# Nanobody variants against a bacterial DUF433 domain-containing protein

Target, a DUF433 domain-containing protein from Bacteria: MKPEQEEPLVVRDSDILGGIPVFAGTRVPVKTLTDYLEKGHPLDDFLDDFPTVRRAQAQRVLALLGQKLVEQIAA

Starting nanobody, numbered sequentially rather than by an antibody scheme: QLQLVESGGGLVQAGGSLRLSCTASGSSNLMGWFRQGPGKEREFVAYITRRAGMPYYADSVKGRFTISRDNAKNTLYLQMNSLKSEDTAVYYCAAGNPDGRTADVWGKGTRVTVSS

A model of the two together, with the target as the first chain:
């Protein structure tokens, strides 16, 4: 049984960069991860530049993004 | 103890260009530039990441300023083109902040004056 809603992956806080979505427990925007990948930088470059983001967090965000895209197309 | 030394400031006509440099005594993941105009609070200008070299800019300078770094020399650069009078400020080199909005370490600043 997995806890839901108790461990957010991404949060918005008006005191952090005006409330843009960031990785929970960090001040790093989710968009920064996708910017890195879009420019051809591997995940390890992003994690090295932003060490407050854990690999598992980044991987879970990527999995969720892929899942949401597939769900939207299948509808 | 990380130390940052800026250079390259000066007087320039509106529409002109300047290139600022900042030499650091060691490496940092994020390095960037902030500025403080007369009677204003210090504001973010740009930062650049160490490994990927990804730049980020304030909207007010985007398209006119270019940030870069040379990791082998621990040197940060800011190329400022199409300068405007509102770019007049003391420009500070900064390091050590993962989000680029605040900094752990600051230089003493270099003055840029843009005249019309």

All structures and binding effects were predicted by computation, and none was measured.

## 1. Arg50 to Phe

The starting nanobody served as the first template, and its Arg50, which only grazed target Asp48 and Asp49, was changed to Phe. The mutant was expected to be a weaker binder. The ring made only marginal contact with target Asp49. Arginine's positive charge probably helped near these acidic residues even without close packing.

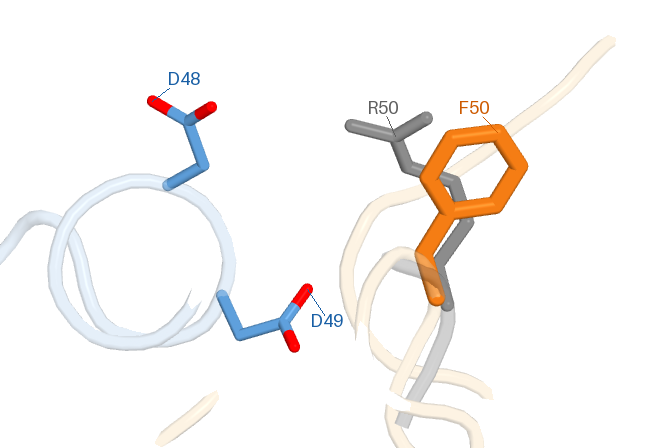
Binder Arg50 to Phe, with the old side chain in gray, the new one in orange, and target Asp48 and Asp49 in blue. Dashes in these pictures mark polar contacts in a single prediction; some don't hold up in repeat predictions, and the text doesn't count them.

## 2. Arg51 to Asn

Binder Arg51, here replaced by Asn, lay against target Asp45, formed salt bridges with Asp45 and Asp48, and made a backbone hydrogen bond to Asp49. The substitution was expected to reduce affinity. The mutant could not be placed reliably on the target, so its contacts were unknown, but a short, neutral amide would have been unable to keep the salt bridges.

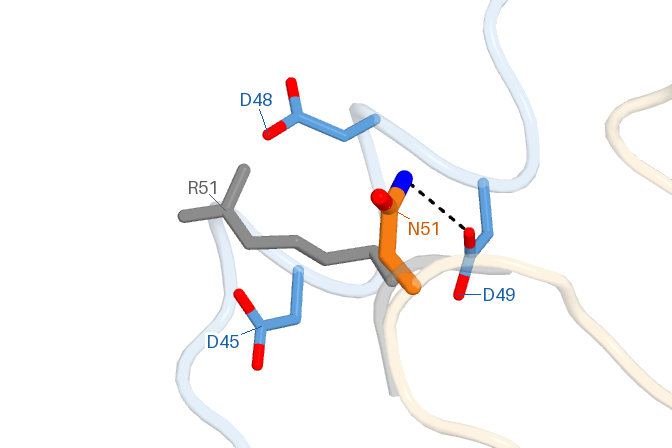
Binder Arg51 to Asn, with target Asp45, Asp48 and Asp49.

## 3. Arg50 to His

Binder Arg50, at the fringe of target Asp48 and Asp49, was changed to His. This was expected to hurt binding. His50 only brushed target Asp49, while binder Asp99 exchanged its salt bridge with target Arg27 for a hydrogen bond to target Thr52. Histidine is mostly uncharged at neutral pH, so this result, like that for Phe, suggested a preference for positive charge here.

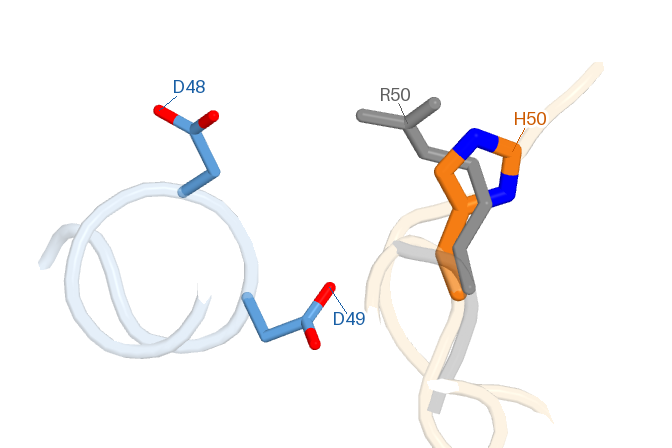
Binder Arg50 to His, beside target Asp48 and Asp49.

## 4. Met54 to Ile

Ile replaced binder Met54, which nestled among Asp35, Tyr36 and Lys39 on a target helix and His41 in the adjoining loop. The mutant was expected to be a much weaker binder, and its model gave no dependable binding arrangement. Although both residues are hydrophobic, isoleucine is shorter and branches next to the backbone, and it may have fitted poorly where flexible methionine had lain.

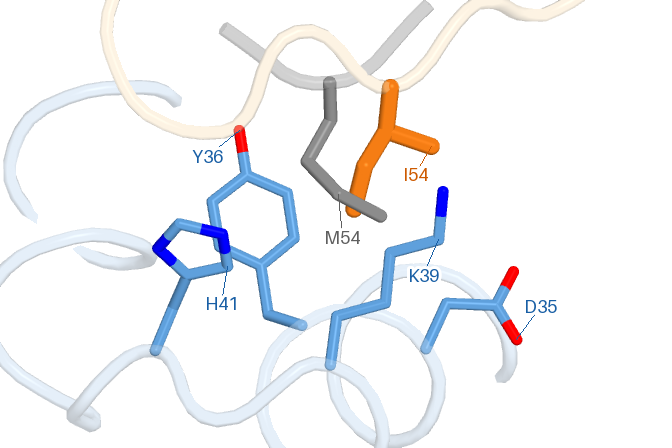
Binder Met54 to Ile, with target Asp35, Tyr36, Lys39 and His41.

## 5. Pro98 to Glu

Binder Pro98, in the third antigen-binding loop, had only a glancing contact with target Phe50 and was changed to Glu. The substitution was expected to enhance affinity, and the mutant became the template. Glu98 rested against target Thr26, Arg27, Val28 and Thr52, with hydrogen bonds to Thr52 and the backbone of Arg27. Neighboring binder Asp99 also gained contact with target Leu17. The benefit could have come from these interactions, from releasing proline's constraint on the loop, or from both.

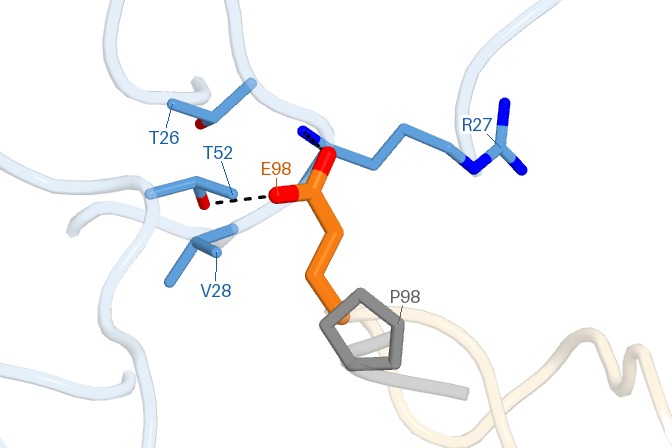
Binder Pro98 to Glu, with target Thr26, Arg27, Val28 and Thr52.

## 6. Met54 to Ile, alongside Glu98

Met54 to Ile was repeated in the new template, where the binder's methionine still met target Asp35, Tyr36, Lys39 and His41. It was expected to reduce affinity sharply. Once more no reliable complex emerged, which suggested a local problem of fit that Glu98 could not offset.

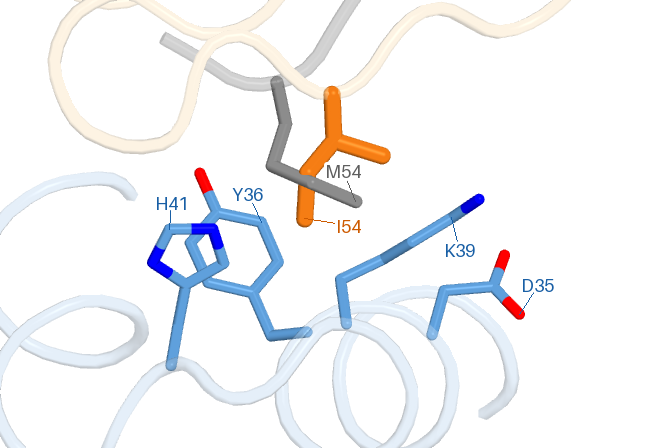
Binder Met54 to Ile in the Glu98 template, with target Asp35, Tyr36, Lys39 and His41.

## 7. Arg101 to Met

Binder Arg101, which leaned on Leu17 in a target loop, was changed to Met. Affinity was expected to stay about the same, and the template kept Arg. Met101 preserved the contact with target Leu17, implying that arginine had contributed mainly through its hydrocarbon stem and that its charge was dispensable.

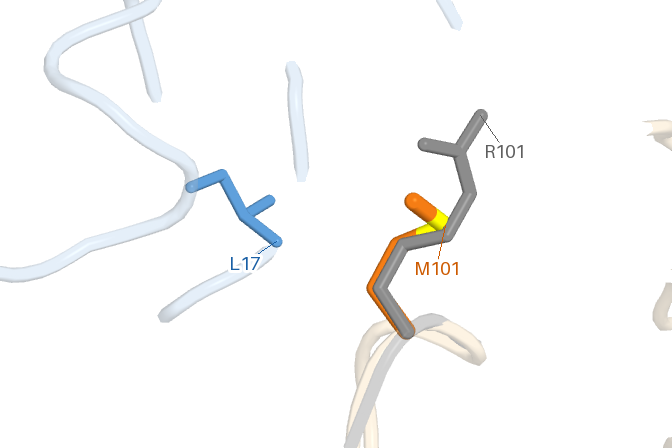
Binder Arg101 to Met, next to target Leu17.

## 8. Arg101 to Ser

The same binder arginine, in contact with target Leu17, was next changed to Ser. This mutant was expected to be a weaker binder. Ser101 formed a hydrogen bond to target Arg27 but no longer reached Leu17, and binder Glu98 lost contact with target Thr26. The new polar bond apparently did not repay the loss of nonpolar packing that both Arg and Met had supplied.

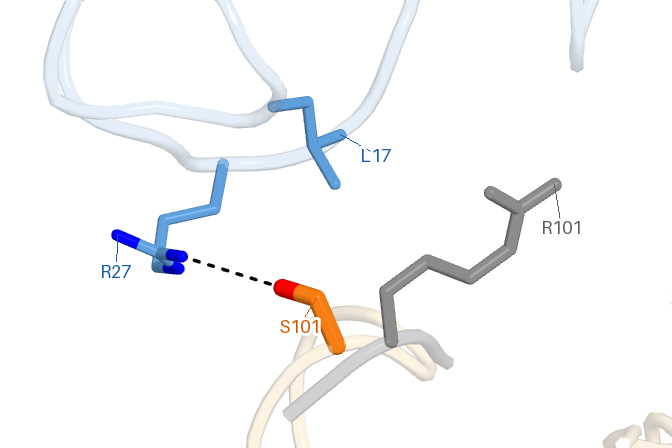
Binder Arg101 to Ser, with target Leu17 and Arg27.

## 9. Arg51 to Lys

Lys replaced binder Arg51, which in this template touched target Asp45 and Asp48, with a salt bridge to Asp45 and a backbone hydrogen bond to Asp49. The substitution was expected to make little difference and was not carried forward. Lys51 retained the packing and the backbone bond, while the salt bridge moved to target Asp48. Set beside the Asn mutant, this suggested that a long, positive side chain mattered more than the choice of acidic partner.

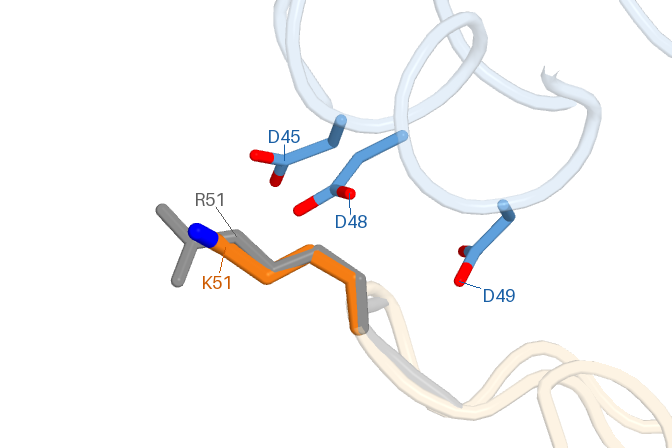
Binder Arg51 to Lys, with target Asp45, Asp48 and Asp49.

## 10. Met54 to Arg

Binder Met54, seated against target Asp35, Tyr36, Lys39 and His41, was changed to Arg. The substitution was expected to hurt badly, and the modelled complex was too uncertain for contacts to be read. Arginine is long and flexible like methionine, but its bulky, charged tip may have been costly to bury, particularly near target Lys39.

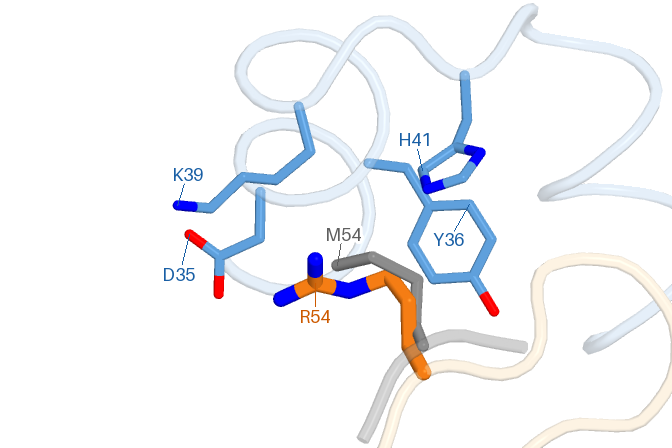
Binder Met54 to Arg, among target Asp35, Tyr36, Lys39 and His41.

## 11. Glu98 to Ser

Ser replaced binder Glu98, which contacted target Thr26, Arg27, Val28 and Thr52 and hydrogen-bonded to Thr52 and the Arg27 backbone. The mutant was expected to bind about as well as the template, which kept Glu. Ser98 only skimmed target Arg27, Val28 and Phe50, and binder Asp99 lost contact with target Leu17. Since these losses cost so little, the earlier gain may have owed more to removing proline than to glutamate's own interactions.

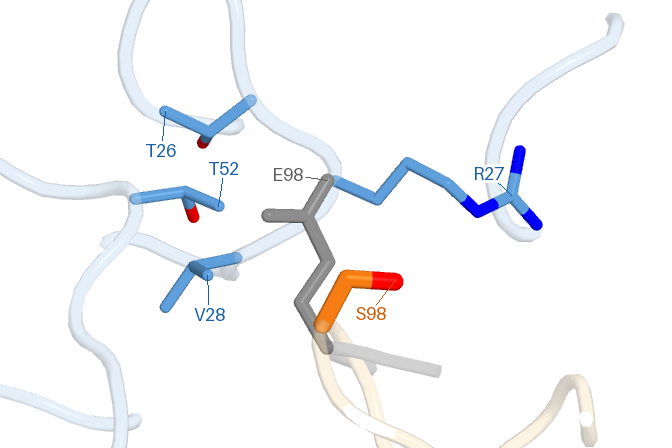
Binder Glu98 to Ser, with target Thr26, Arg27, Val28 and Thr52.

## 12. Arg101 to Tyr

Binder Arg101, still resting on target Leu17, was changed to Tyr. The mutant was expected to be a stronger binder and became the template, now carrying Glu98 and Tyr101. The tyrosine lay against target Leu17, and elsewhere binder Tyr56 gained a hydrogen bond to target Asp35. A broad, rigid ring probably covered the leucine better than the flexible chains of Arg or Met, while Ser had been too short to cover it.

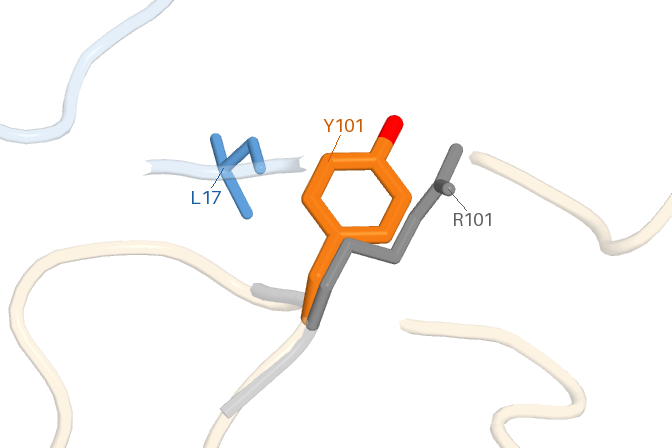
Binder Arg101 to Tyr, next to target Leu17.

## 13. Gly96 to Leu

Binder Gly96, near the base of the third antigen-binding loop, had no persistent contact with the target and was changed to Leu. The substitution was expected to help, and it joined Glu98 and Tyr101 in the template.

Leu96 made no lasting target contact either, but the interface shifted. Binder Asn29 now touched target Asp49 and hydrogen-bonded to its backbone. Binder Glu98 gained contact with target Phe50 and let go of Thr26 and Arg27, including the bond to the Arg27 backbone. The effect was presumably indirect, perhaps because replacing a flexible glycine steadied or repositioned the loop.

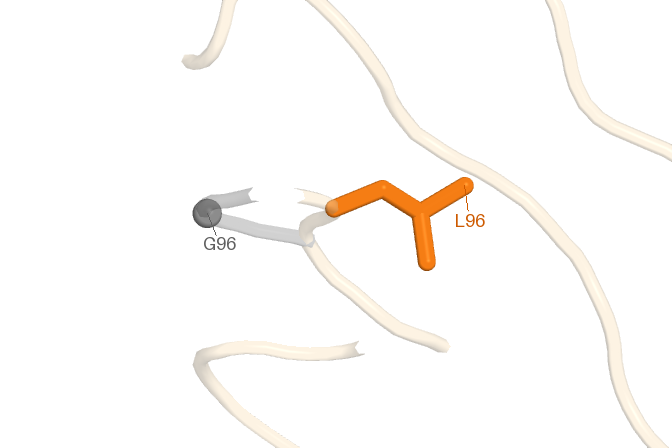
Binder Gly96 to Leu, with the old binder overlaid on the new pose and no target residue near enough to be drawn.

## 14. Glu98 to Phe

Phe replaced binder Glu98, which now lay against target Val28, Phe50 and Thr52 and hydrogen-bonded to Thr52. This was expected to reduce affinity greatly. Phe98 touched target Pro51 and Thr52 without the hydrogen bond. Binder Asn29 also lost its hold on target Asp49, as did binder Asp99 on target Leu17. Because Ser had been tolerated without that bond in an earlier template, disruption by the bulky ring seemed the likelier cause.

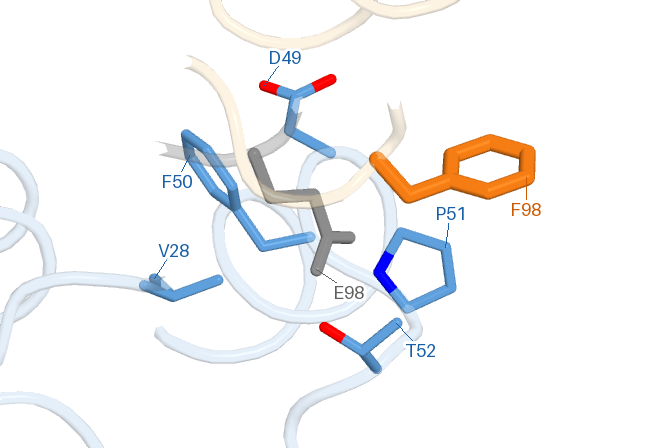
Binder Glu98 to Phe, with target Val28, Asp49, Phe50, Pro51 and Thr52.

## 15. Met54 to Leu

Binder Met54, whose partners in this template were target Asp35, Tyr36 and Lys39, was changed to Leu. The mutant was expected to be a far weaker binder. Leu54 met target Tyr36, Lys39 and His41 but not Asp35. Binder Arg50 lost a backbone hydrogen bond to target Asp49, and binder Glu98 moved from target Phe50 back to Arg27. Together with Ile and Arg, this pointed to a site suited to a slender, unbranched, uncharged side chain.

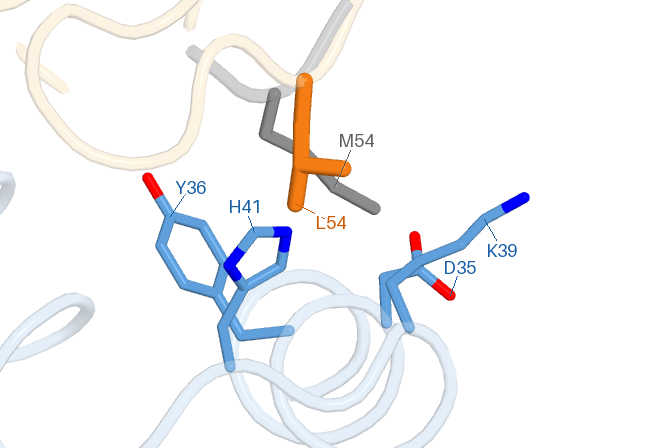
Binder Met54 to Leu, with target Asp35, Tyr36, Lys39 and His41.

## 16. Ala52 to Val

Val replaced binder Ala52, which sat against target Tyr36 and His41 and made a backbone hydrogen bond to Asp49. The substitution was expected to hurt severely. Val52 kept those interactions and added packing against target Asp45 and Asp49, while binder Met54 and Glu98 regained target His41 and Arg27, respectively.

However, target Asp49 lost its packing with binder Asn29 and its backbone hydrogen bond from binder Arg50, and binder Thr49 no longer pressed against target Tyr36. The extra methyl groups probably wedged a snug region apart, so that valine gained contacts at its neighbors' expense.

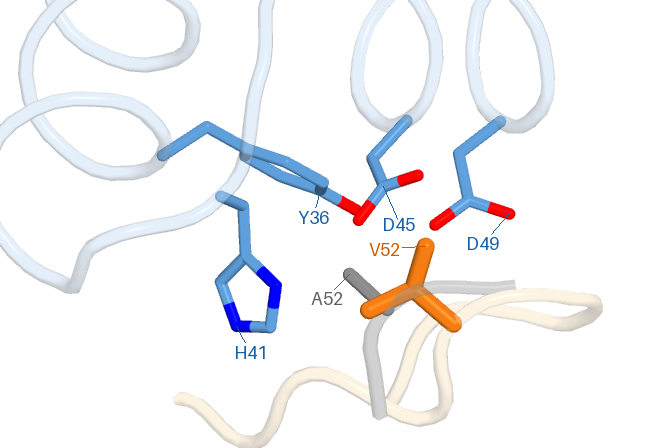
Binder Ala52 to Val, with target Tyr36, His41, Asp45 and Asp49.

## 17. Tyr56 to Val

Binder Tyr56, which touched target Asp35 and hydrogen-bonded to it, was changed to Val. Affinity was expected to be essentially unchanged, and the template kept Tyr. Val56 had no consistent contact with the target. The tyrosine's bond therefore seemed to add little, as often happens where water can satisfy the same polar groups.

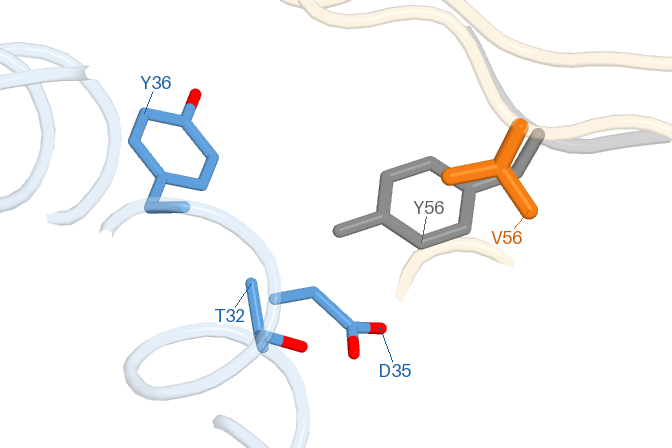
Binder Tyr56 to Val, with target Thr32, Asp35 and Tyr36.

## 18. Thr49 to Val

Val replaced binder Thr49, which hydrogen-bonded to target Tyr36 and Asp49 and fitted against them and target Phe50. The mutant was expected to be a much weaker binder, and no trustworthy placement on the target was obtained. Valine has nearly the shape of threonine but carries a methyl in place of the hydroxyl, so the loss of that hydroxyl's hydrogen bonds was the likely cause.

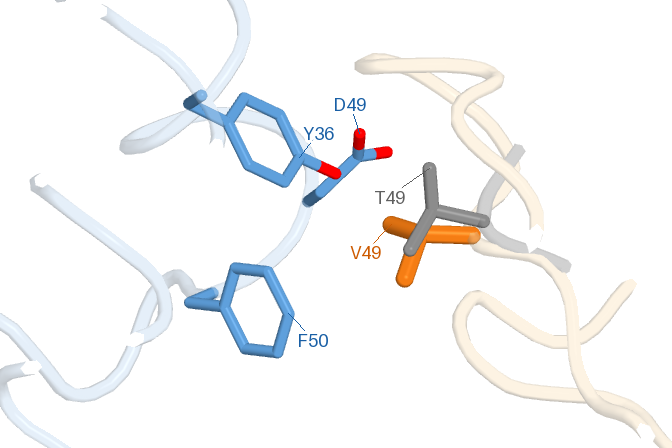
Binder Thr49 to Val, with the mutant overlaid on the template's pose beside target Tyr36, Asp49 and Phe50.

## The best design and what the predictions favored

The best design was mutant 13, which combined Gly96 to Leu, Pro98 to Glu and Arg101 to Tyr. It was expected to be a much stronger binder than the starting nanobody, and its interface was predicted with confidence.

Final sequence: QLQLVESGGGLVQAGGSLRLSCTASGSSNLMGWFRQGPGKEREFVAYITRRAGMPYYADSVKGRFTISRDNAKNTLYLQMNSLKSEDTAVYYCAALNEDGYTADVWGKGTRVTVSS

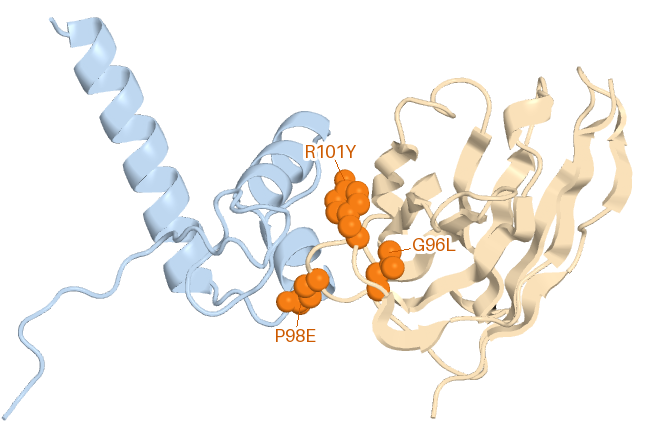
The whole final complex, with the target in pale blue, the binder in pale orange, and the side chains that differ from the start as orange spheres.

The predictions favored an interface carried by binder positions 49 to 52 and 54, facing target Tyr36 and the acidic helix bearing Asp45, Asp48 and Asp49. On the binder, they preferred threonine's hydroxyl at 49, positively charged Arg at 50, Arg or Lys at 51, a small alanine at 52 and an unbranched methionine at 54. Binder position 56 was more permissive, accepting Val as well as Tyr.

In the binder's third loop, the predictions favored Leu over Gly at 96, probably for loop shape, and Glu or Ser over Pro at 98. Position 101 did best with enough nonpolar surface to cover target Leu17, with Tyr ahead of Arg and Met. Binder Leu30 against target Phe50 and binder Asp99 paired with target Arg27 also belonged to the final interface, although neither was varied.

The substitutions to avoid, by these predictions, were those that removed the positive charge at binder position 50 or 51 or shortened 101 to Ser. The largest expected losses came from removing the hydroxyl at 49, enlarging 52, putting a branched or charged side chain at 54, or placing a bulky ring at 98.